# Binder design on the helix and strand face of a Tll0287-like protein

An aspartate stands out among the valine, leucine and methionine side chains of one helix of the target, a Tll0287-like domain-containing protein from Cytophagales. A second helix and a short strand with its preceding loop complete the site, and the binder is an 89-residue helical minibinder. Every verdict on binding here comes from a computed assessment of a predicted structure, and nothing is measured.

Target sequence: MMKKIIYISIILPFVFSCNSNEKISKDIFEEVNKSMEVKKLSEVEILDEAMAWGEEISSEAQNQLISALQKAIEEKGISEAVEYCNIEAIPMVQELSTKHKVTIKRASFAYRNPTDKPSEDEAAILDAYAYNAENDIKNEPNIQKLENGEILLYTKAIQIPNSFCLNCHGKEGIDISEETLGKIDRLYPDDKAKGHKIGDLRGMWSIKIPKSEVIKRL

Starting design: MTEAEEFEEFFFSLLDELEAQRGSKRKLILIFQSQQARLKSISLTEEQSDEIKAALDKAIAATGDEDLKNIYEMLYYSLFVRQKKAAAQ

Predicted structure:
């Protein structure tokens, strides 16, 4: 209540007269300023909800992927898990996308699966995340407006956290066994997801969230 | 001189740099993302907060470039919404 009154007072011209034409202009000006403040607060609430929801969705996706990977390694070993996890990752992402009515993608310049190739909007964000990772700058989740604000693109960087990930993404002949490499090369002839080190940007969660779906959650 | 005065100079320099990169979505995002950690950690006086809000409101209202407007809105969010939530935990 007091913040809205304060904003209106700050914006309002202080010179007014009793002329009816001037009163009409003043009333219109005050209505426009108030509408702009309400719109701005609504936009901030939408951004805040989209950020929170993107974090929930990306965490759910990451946890399900990690659980599937761990299970596959326990049941089949590292080299066999390559085929199993990628087959399961696509339908899992599709199920989550349908469940939340969003579009979920793991975008990467160094994609293993060609469907992970970044769009132009995703490429710009990945460049920034890669720069930060290379310079020991912490990557934060991001929101970008697409399609005149009708789509909110939530992104969260994926960086190599430890040497365990290098079994499939590390250096050939050092981190990746001959058996695992053979399976990767057979399944993904255009693979670009080798030669990584701990801390490298692997990719990002990229979640296109319709603004209408964000508003339903407010 | 003070940390807050140094941030204020930095912030207006950041706005100038963003304006200079108008039309380049890639460069705008690079600049914004590189500053997020600093934006998250800075402490402002009430007077500085009011001044920065007014500058962002003016920049948002004046710009016709949608990418730049989005960046200004994210600056506002980072400084005055996200940071306060993090500090309140």
């Amino acid at each position: 209540m007091m913040k809205k009154i304060i904003y209106i007072s700050i914006i309002l011209p202080f010179v007014f007269s009793c002329n009816s034409n001037e009163k009409i202009s003043k009333d219109i000006f005050e209505e426009v300023n108030k509408s702009m403040e309400v719109k701005k607060l609504s936009e901030v609430e939408i951004l805040d909800e989209a950020m929170a929801w993107g974090e929930e969705i990306s965490s759910e996706a990451q946890n399900q992927l990690i659980s599937a990977l761990q299970k596959a390694i326990e049941e089949k070993g590292i080299s066999e898990a390559v085929e199993y996890c990628n087959i399961e990752a696509i339908p899992m992402v599709q199920e989550l996308s349908t469940k939340h009515k969003v579009t979920i993608k793991r975008a990467s310049f160094a994609y293993r699966n060609p469907t992970d190739k970044p769009s132009e909007d995703e490429a710009a964000i990945l460049d920034a995340y890669a720069y930060n990772a290379e310079n020991d700058i912490k990557n934060e989740p991001n929101i970008q407006k697409l399609e005149n604000g009708e789509i909110l693109l939530y992104t969260k960087a994926i960086q190599i956290p430890n040497s365990f990930c290098l079994n499939c993404h590390g250096k050939e002949g050092i981190d990746i066994s001959e058996e695992t490499l053979g399976k990767i090369d057979r399944l993904y002839p255009d693979d670009k997801a080798k030669g990584h080190k701990i801390g490298d940007l692997r990719g990002m969660w990229s979640i296109k969230i319709p603004k209408s779906e964000v508003i339903k959650r407010l | 001189m003070t940390e807050a005065e140094e941030f204020e100079e930095f912030f207006f320099s950041l706005l100038d740099e963003l304006e200079a990169q108008r039309g380049s979505k890639r460069k705008l995002i690079l600049i914004f993302q590189s500053q997020q950690a600093r934006l998250k950690s800075i402490s402002l006086t009430e007077e500085q907060s009011d001044e920065i809000k007014a500058a962002l409101d003016k920049a948002i209202a004046a710009t016709g470039d949608e990418d730049l407007k989005n960046i200004y809105e994210m600056l506002y969010y980072s400084l005055f919404v996200r940071q306060k939530k993090a500090a309140a935990q």

At the start, binder helix 2 lies along target Asp121 to Tyr131 and reaches the loop at Glu140. Helix 4 covers target Val44, Leu47 and that aspartate, Asp48, while helix 3 meets target Lys40.

## Helices 2 and 4 across the site

Changing glutamate 73 to phenylalanine in binder helix 4 leaves predicted binding about the same. A salt bridge with target Lys145 gives way to packing against target Lys40 and Glu43, possibly an even trade. The starting design remains the running best.

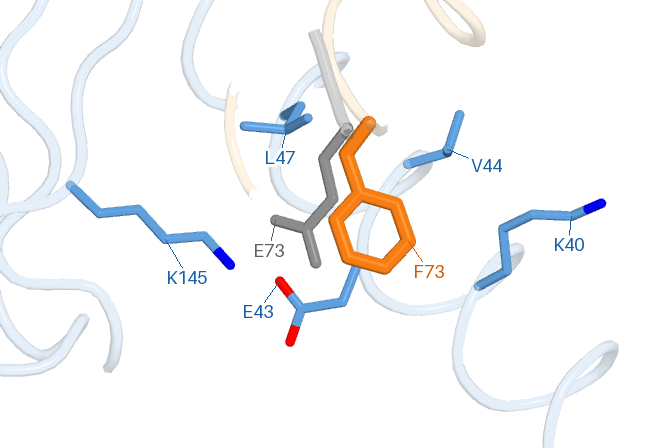
Glutamate 73 to phenylalanine near target Lys40, Glu43 and Lys145, with the old side chain gray, the new one orange and target residues blue. Here and below, any dashes link polar atoms that lie close in one sampled model; only those that persist from model to model count as bonds in the text.

Isoleucine 29 to asparagine in helix 2, together with asparagine 70 to aspartate in helix 4, is predicted to impair binding. Ile29 rests against target Ala124, Ile125 and Gln144; asparagine hydrogen-bonds to Gln144 but loses Ile125. Position 70 touches target Lys145 either way. Lost hydrophobic contact is a plausible cause, though the edits are not separated, and neither is kept.

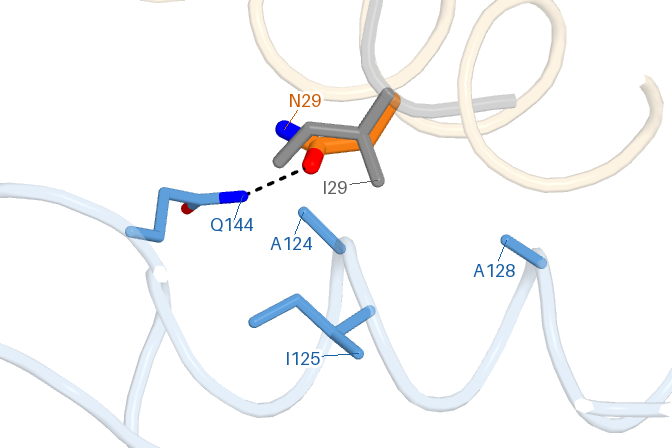
Isoleucine 29 to asparagine beside target Ala124, Ile125 and Gln144.

With tyrosine 77 to arginine in helix 4, the variant is a far poorer predicted binder and is dropped. Tyrosine lies against target Leu47 and Asp48 and hydrogen-bonds to the latter. The arginine variant cannot be placed reliably, which suggests that a complementary charge is no substitute for an aromatic ring here.

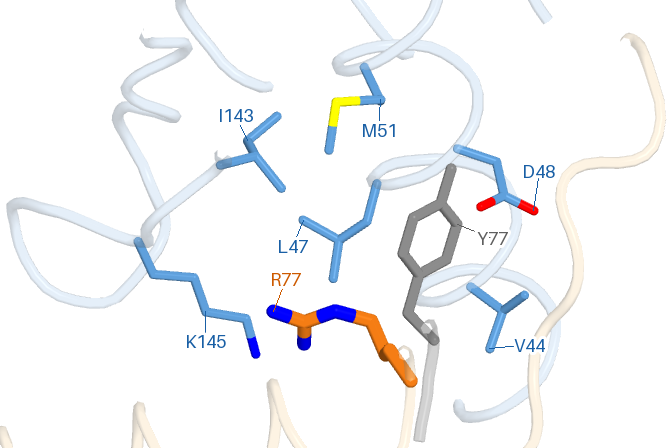
Tyrosine 77 to arginine, with target Val44, Leu47, Asp48 and Met51.

Combining lysine 40 to methionine in helix 2 with methionine 74 to arginine in helix 4 is expected to hurt. Binder position 40 still touches target Glu140 but forfeits the salt bridge. Arg74 hydrogen-bonds to target Asn142, abandoning methionine's nonpolar contacts with Leu47 and Ile143. Either loss could be responsible, and both edits are discarded.

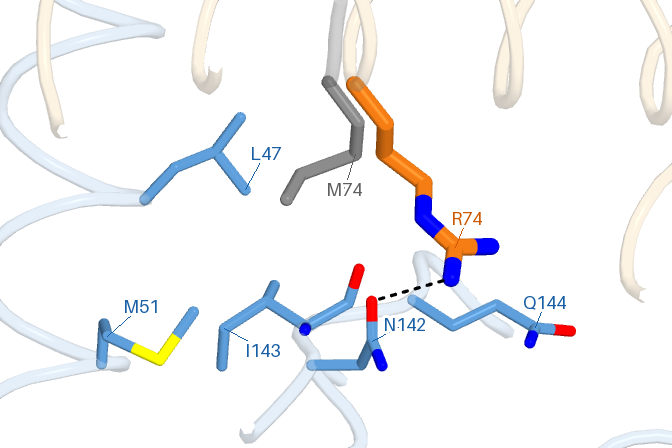
Methionine 74 to arginine among target Leu47, Asn142 and Ile143.

Arginine 26 to glutamate in helix 2 scores about level with the running best and is not adopted. It replaces a salt bridge to target Asp127 with a close approach of like charges. The contacts do not explain why this costs so little.

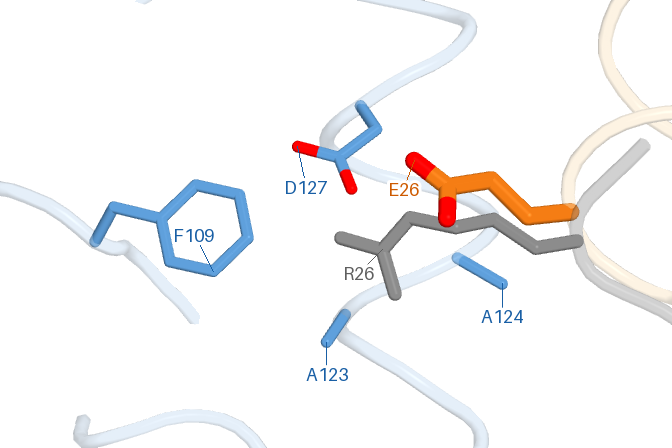
Arginine 26 to glutamate next to target Ala123, Ala124 and Asp127.

## Helix 3 and target Lys40

Aspartate 57 to proline in helix 3 is predicted to improve binding, and this variant becomes the running best. The salt bridge to target Lys40 disappears, and proline only grazes that residue. The binder shifts, however: its Lys25 gains a hydrogen bond to target Gln144, while its Gln33 gains packing on Ile125 and a backbone hydrogen bond to Asn132. The benefit may come from this reseating, even though binder Met74 leaves target Ile143 and binder Arg82 leaves Glu140.

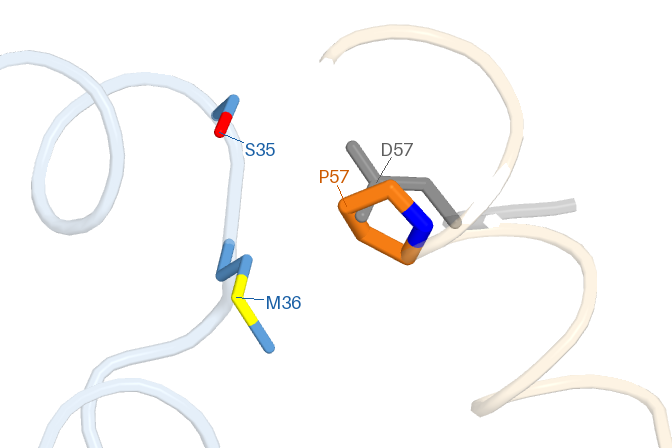
Aspartate 57 to proline near target Ser35 and Met36, with the old binder laid onto the new pose.

## The target helices and the Glu140 loop

A variant carrying both arginine 26 to tyrosine and leucine 30 to tyrosine in helix 2 scores below the running best and is set aside. The salt bridge from position 26 to target Asp127 becomes a hydrogen bond. Leu30 sits against target Ala128 and Tyr131, whereas Tyr30 meets Asp127 and Ala128. The pose moves, perhaps to accommodate the rings, but neither edit can be blamed alone.

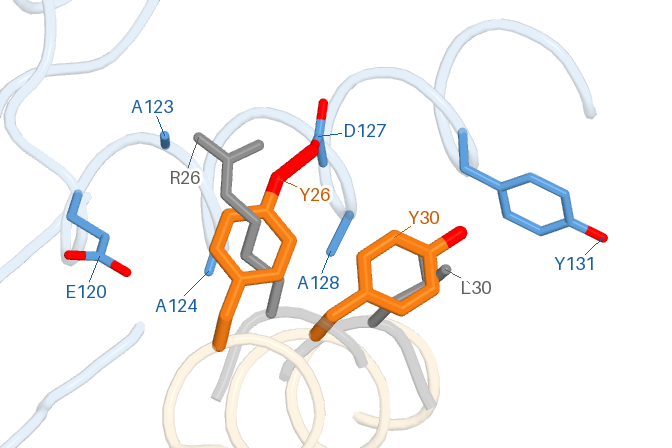
Arginine 26 to tyrosine and leucine 30 to tyrosine along target Ala124, Asp127, Ala128 and Tyr131.

Glutamate 73 to phenylalanine, now made alongside Pro57, is predicted to diminish binding sharply and is rejected. The bridge to target Lys145 again goes, and the ring meets target Lys39, Lys40 and Glu43. This time the binder shifts, separating its Met74 from target Leu47, Lys25 from Gln144 and Gln33 from Ile125. An edit that is neutral in one pose can apparently be costly in another.

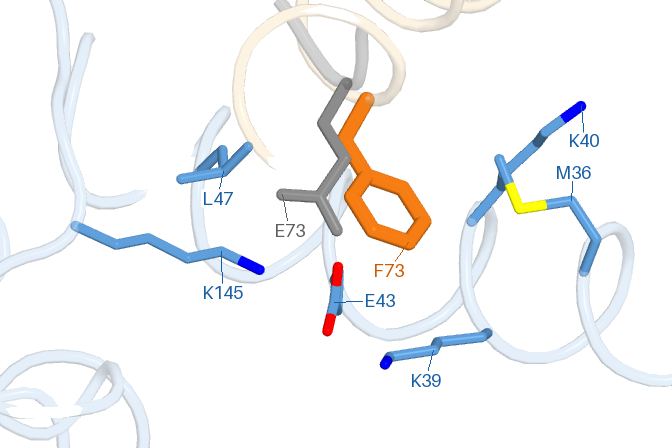
Glutamate 73 to phenylalanine, with target Lys39, Lys40, Glu43 and Lys145.

Editing leucine 30 to asparagine gives a poorer predicted binder, so leucine stays. The amide hydrogen-bonds to the backbone of target Ala124, but packing against Ala128 and Tyr131 is lost and the pose changes. A polar bond seems inadequate compensation for uncovering this nonpolar patch.

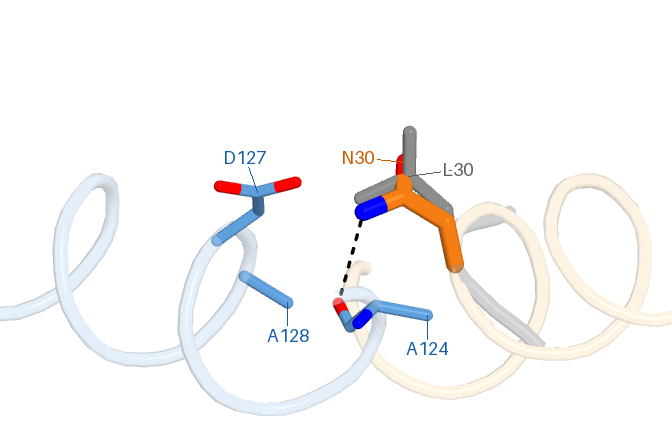
Leucine 30 to asparagine near target Ala124, Asp127 and Ala128, with the old binder laid onto the new pose.

Glutamate 19 to glutamine in helix 1, paired with glutamine 36 to proline in helix 2, is expected to hurt badly. Position 19 has no lasting target contact in either form. Pro36 still touches target Glu140 but cannot donate glutamine's hydrogen bond to the Pro141 backbone. Proline may also distort helix 2, consistent with the shifted pose, although its effect is not isolated. Neither edit carries forward.

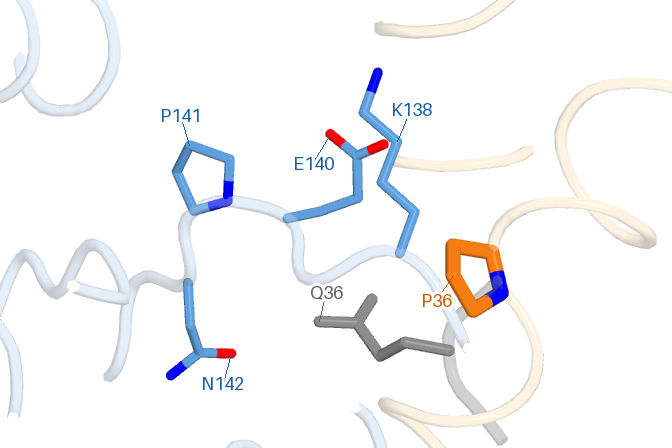
Glutamine 36 to proline beside target Glu140, Pro141 and Asn142.

Leucine 30 to valine is predicted to impair binding, leaving the running best unchanged. Valine retains target Ala128 but falls short of Tyr131. Every replacement tried at position 30 loses that ring contact, so reach probably matters as well as hydrophobicity.

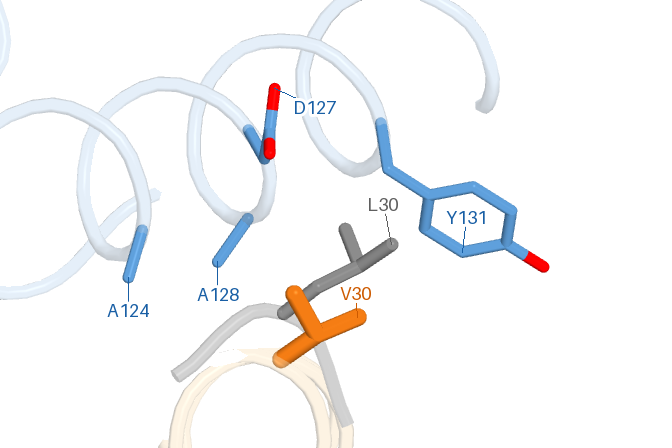
Leucine 30 to valine facing target Ala128 and Tyr131.

## The strand edge and the Asp48 patch

Together, arginine 22 to glutamate in a binder loop and asparagine 70 to histidine in helix 4 are predicted to boost binding, and both enter the running best. Position 22 makes no steady contact before or after. Asn70 touches target Lys145 and hydrogen-bonds to its backbone; in a shifted pose, His70 bonds to the Ile143 backbone and fits against Leu47, Ile143 and Lys145. A polar ring could suit this junction of nonpolar side chains and exposed backbone, though the charge reversal may also contribute.

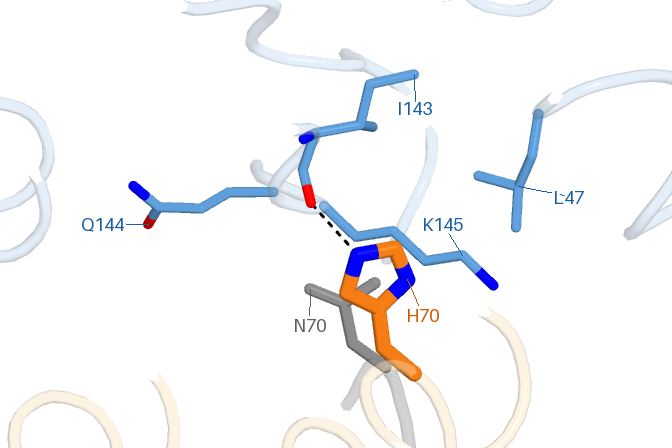
Asparagine 70 to histidine among target Leu47, Ile143 and Lys145.

Proline 57 to aspartate in helix 3, with tyrosine 77 to tryptophan in helix 4, is expected to help, and the pair is carried forward. Asp57 restores the salt bridge to target Lys40, which binder Ile60 and Tyr76 now also touch. Like the tyrosine before it, Trp77 covers target Val44, Asp48 and Met51 and hydrogen-bonds to Asp48. Its larger ring may fill the patch better, but the gain cannot be assigned to either edit.

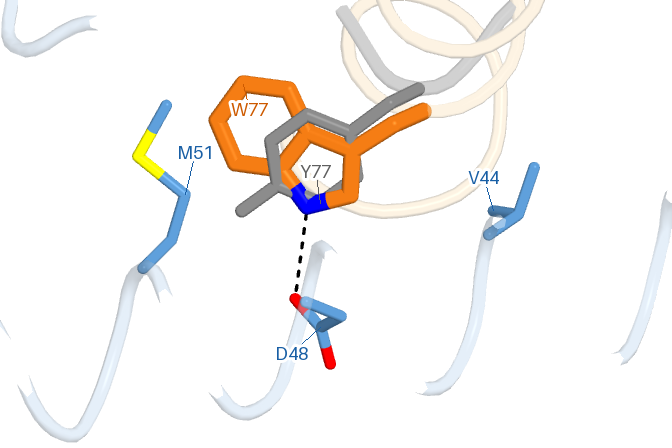
Tyrosine 77 to tryptophan against target Val44, Asp48 and Met51.

## Around target Asn142

Phenylalanine 32 to aspartate in helix 2 scores far below the running best and is not kept. Phe32 only brushes target Asn142, yet the variant has no dependable pose. Direct contacts do not explain this; the ring may support the binder's own fold, or a charge may be poorly tolerated here.

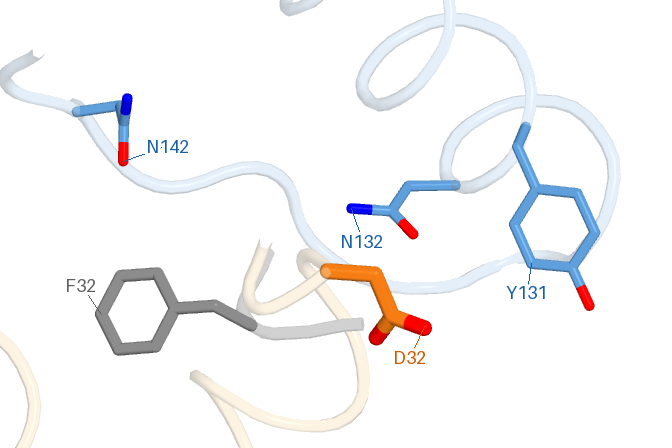
Phenylalanine 32 to aspartate near target Tyr131, Asn132 and Asn142, with the variant laid onto the earlier design's pose.

Glutamine 36 to asparagine in helix 2 plus isoleucine 60 to asparagine in helix 3 yields a much poorer predicted binder, and both edits are dropped. Asn36 keeps target Glu140 but loses the hydrogen bond to the Pro141 backbone, presumably because it is shorter. Asn60 gives up isoleucine's contact with target Lys40, and the binder shifts. Either edit could drive the decline.

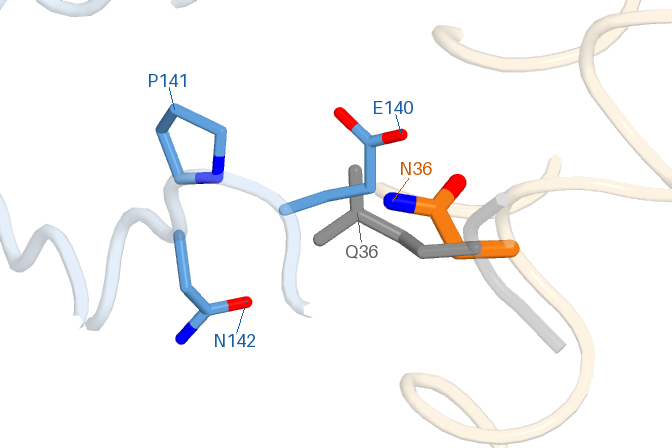
Glutamine 36 to asparagine beside target Glu140, Pro141 and Asn142.

## The whole interface

The best design overall carries arginine 22 to glutamate, asparagine 70 to histidine and tyrosine 77 to tryptophan, with position 57 back at aspartate. It is a far better predicted binder than the start, and its interface is modelled with confidence.

Final design: MTEAEEFEEFFFSLLDELEAQEGSKRKLILIFQSQQARLKSISLTEEQSDEIKAALDKAIAATGDEDLKHIYEMLYWSLFVRQKKAAAQ

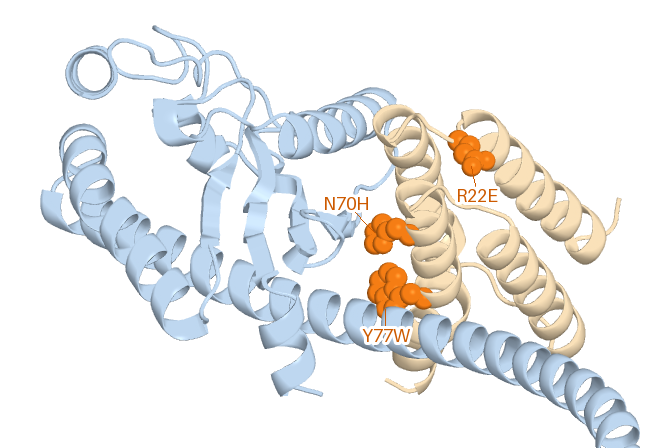
The final complex, with the target pale blue, the binder pale orange and side chains that differ from the start as orange spheres.

On binder helix 4, the predictions favor an aromatic hydrogen-bond donor at 77 for target Asp48 and its nonpolar neighbours, a polar ring at 70 for the strand edge, and a hydrophobic residue at 74 over Leu47. On helix 2, they favor isoleucine at 29 against target Ile125, leucine at 30 reaching Tyr131, and glutamines at 33 and 36 bonding to the loop backbone, although 33 is never varied. Binder Asp57, Ile60 and Tyr76 gather around target Lys40.

Salt bridges appear to depend on context: binder Arg26 tolerates reversal in the starting design, while Glu73 is dispensable in one background and important in another. The predictions argue against arginine at 77, aspartate at 32 and smaller residues at 30. Less directly, paired edits warn against proline or a shorter amide at 36, and against trading hydrophobic packing for polar side chains at 29, 60 or 74.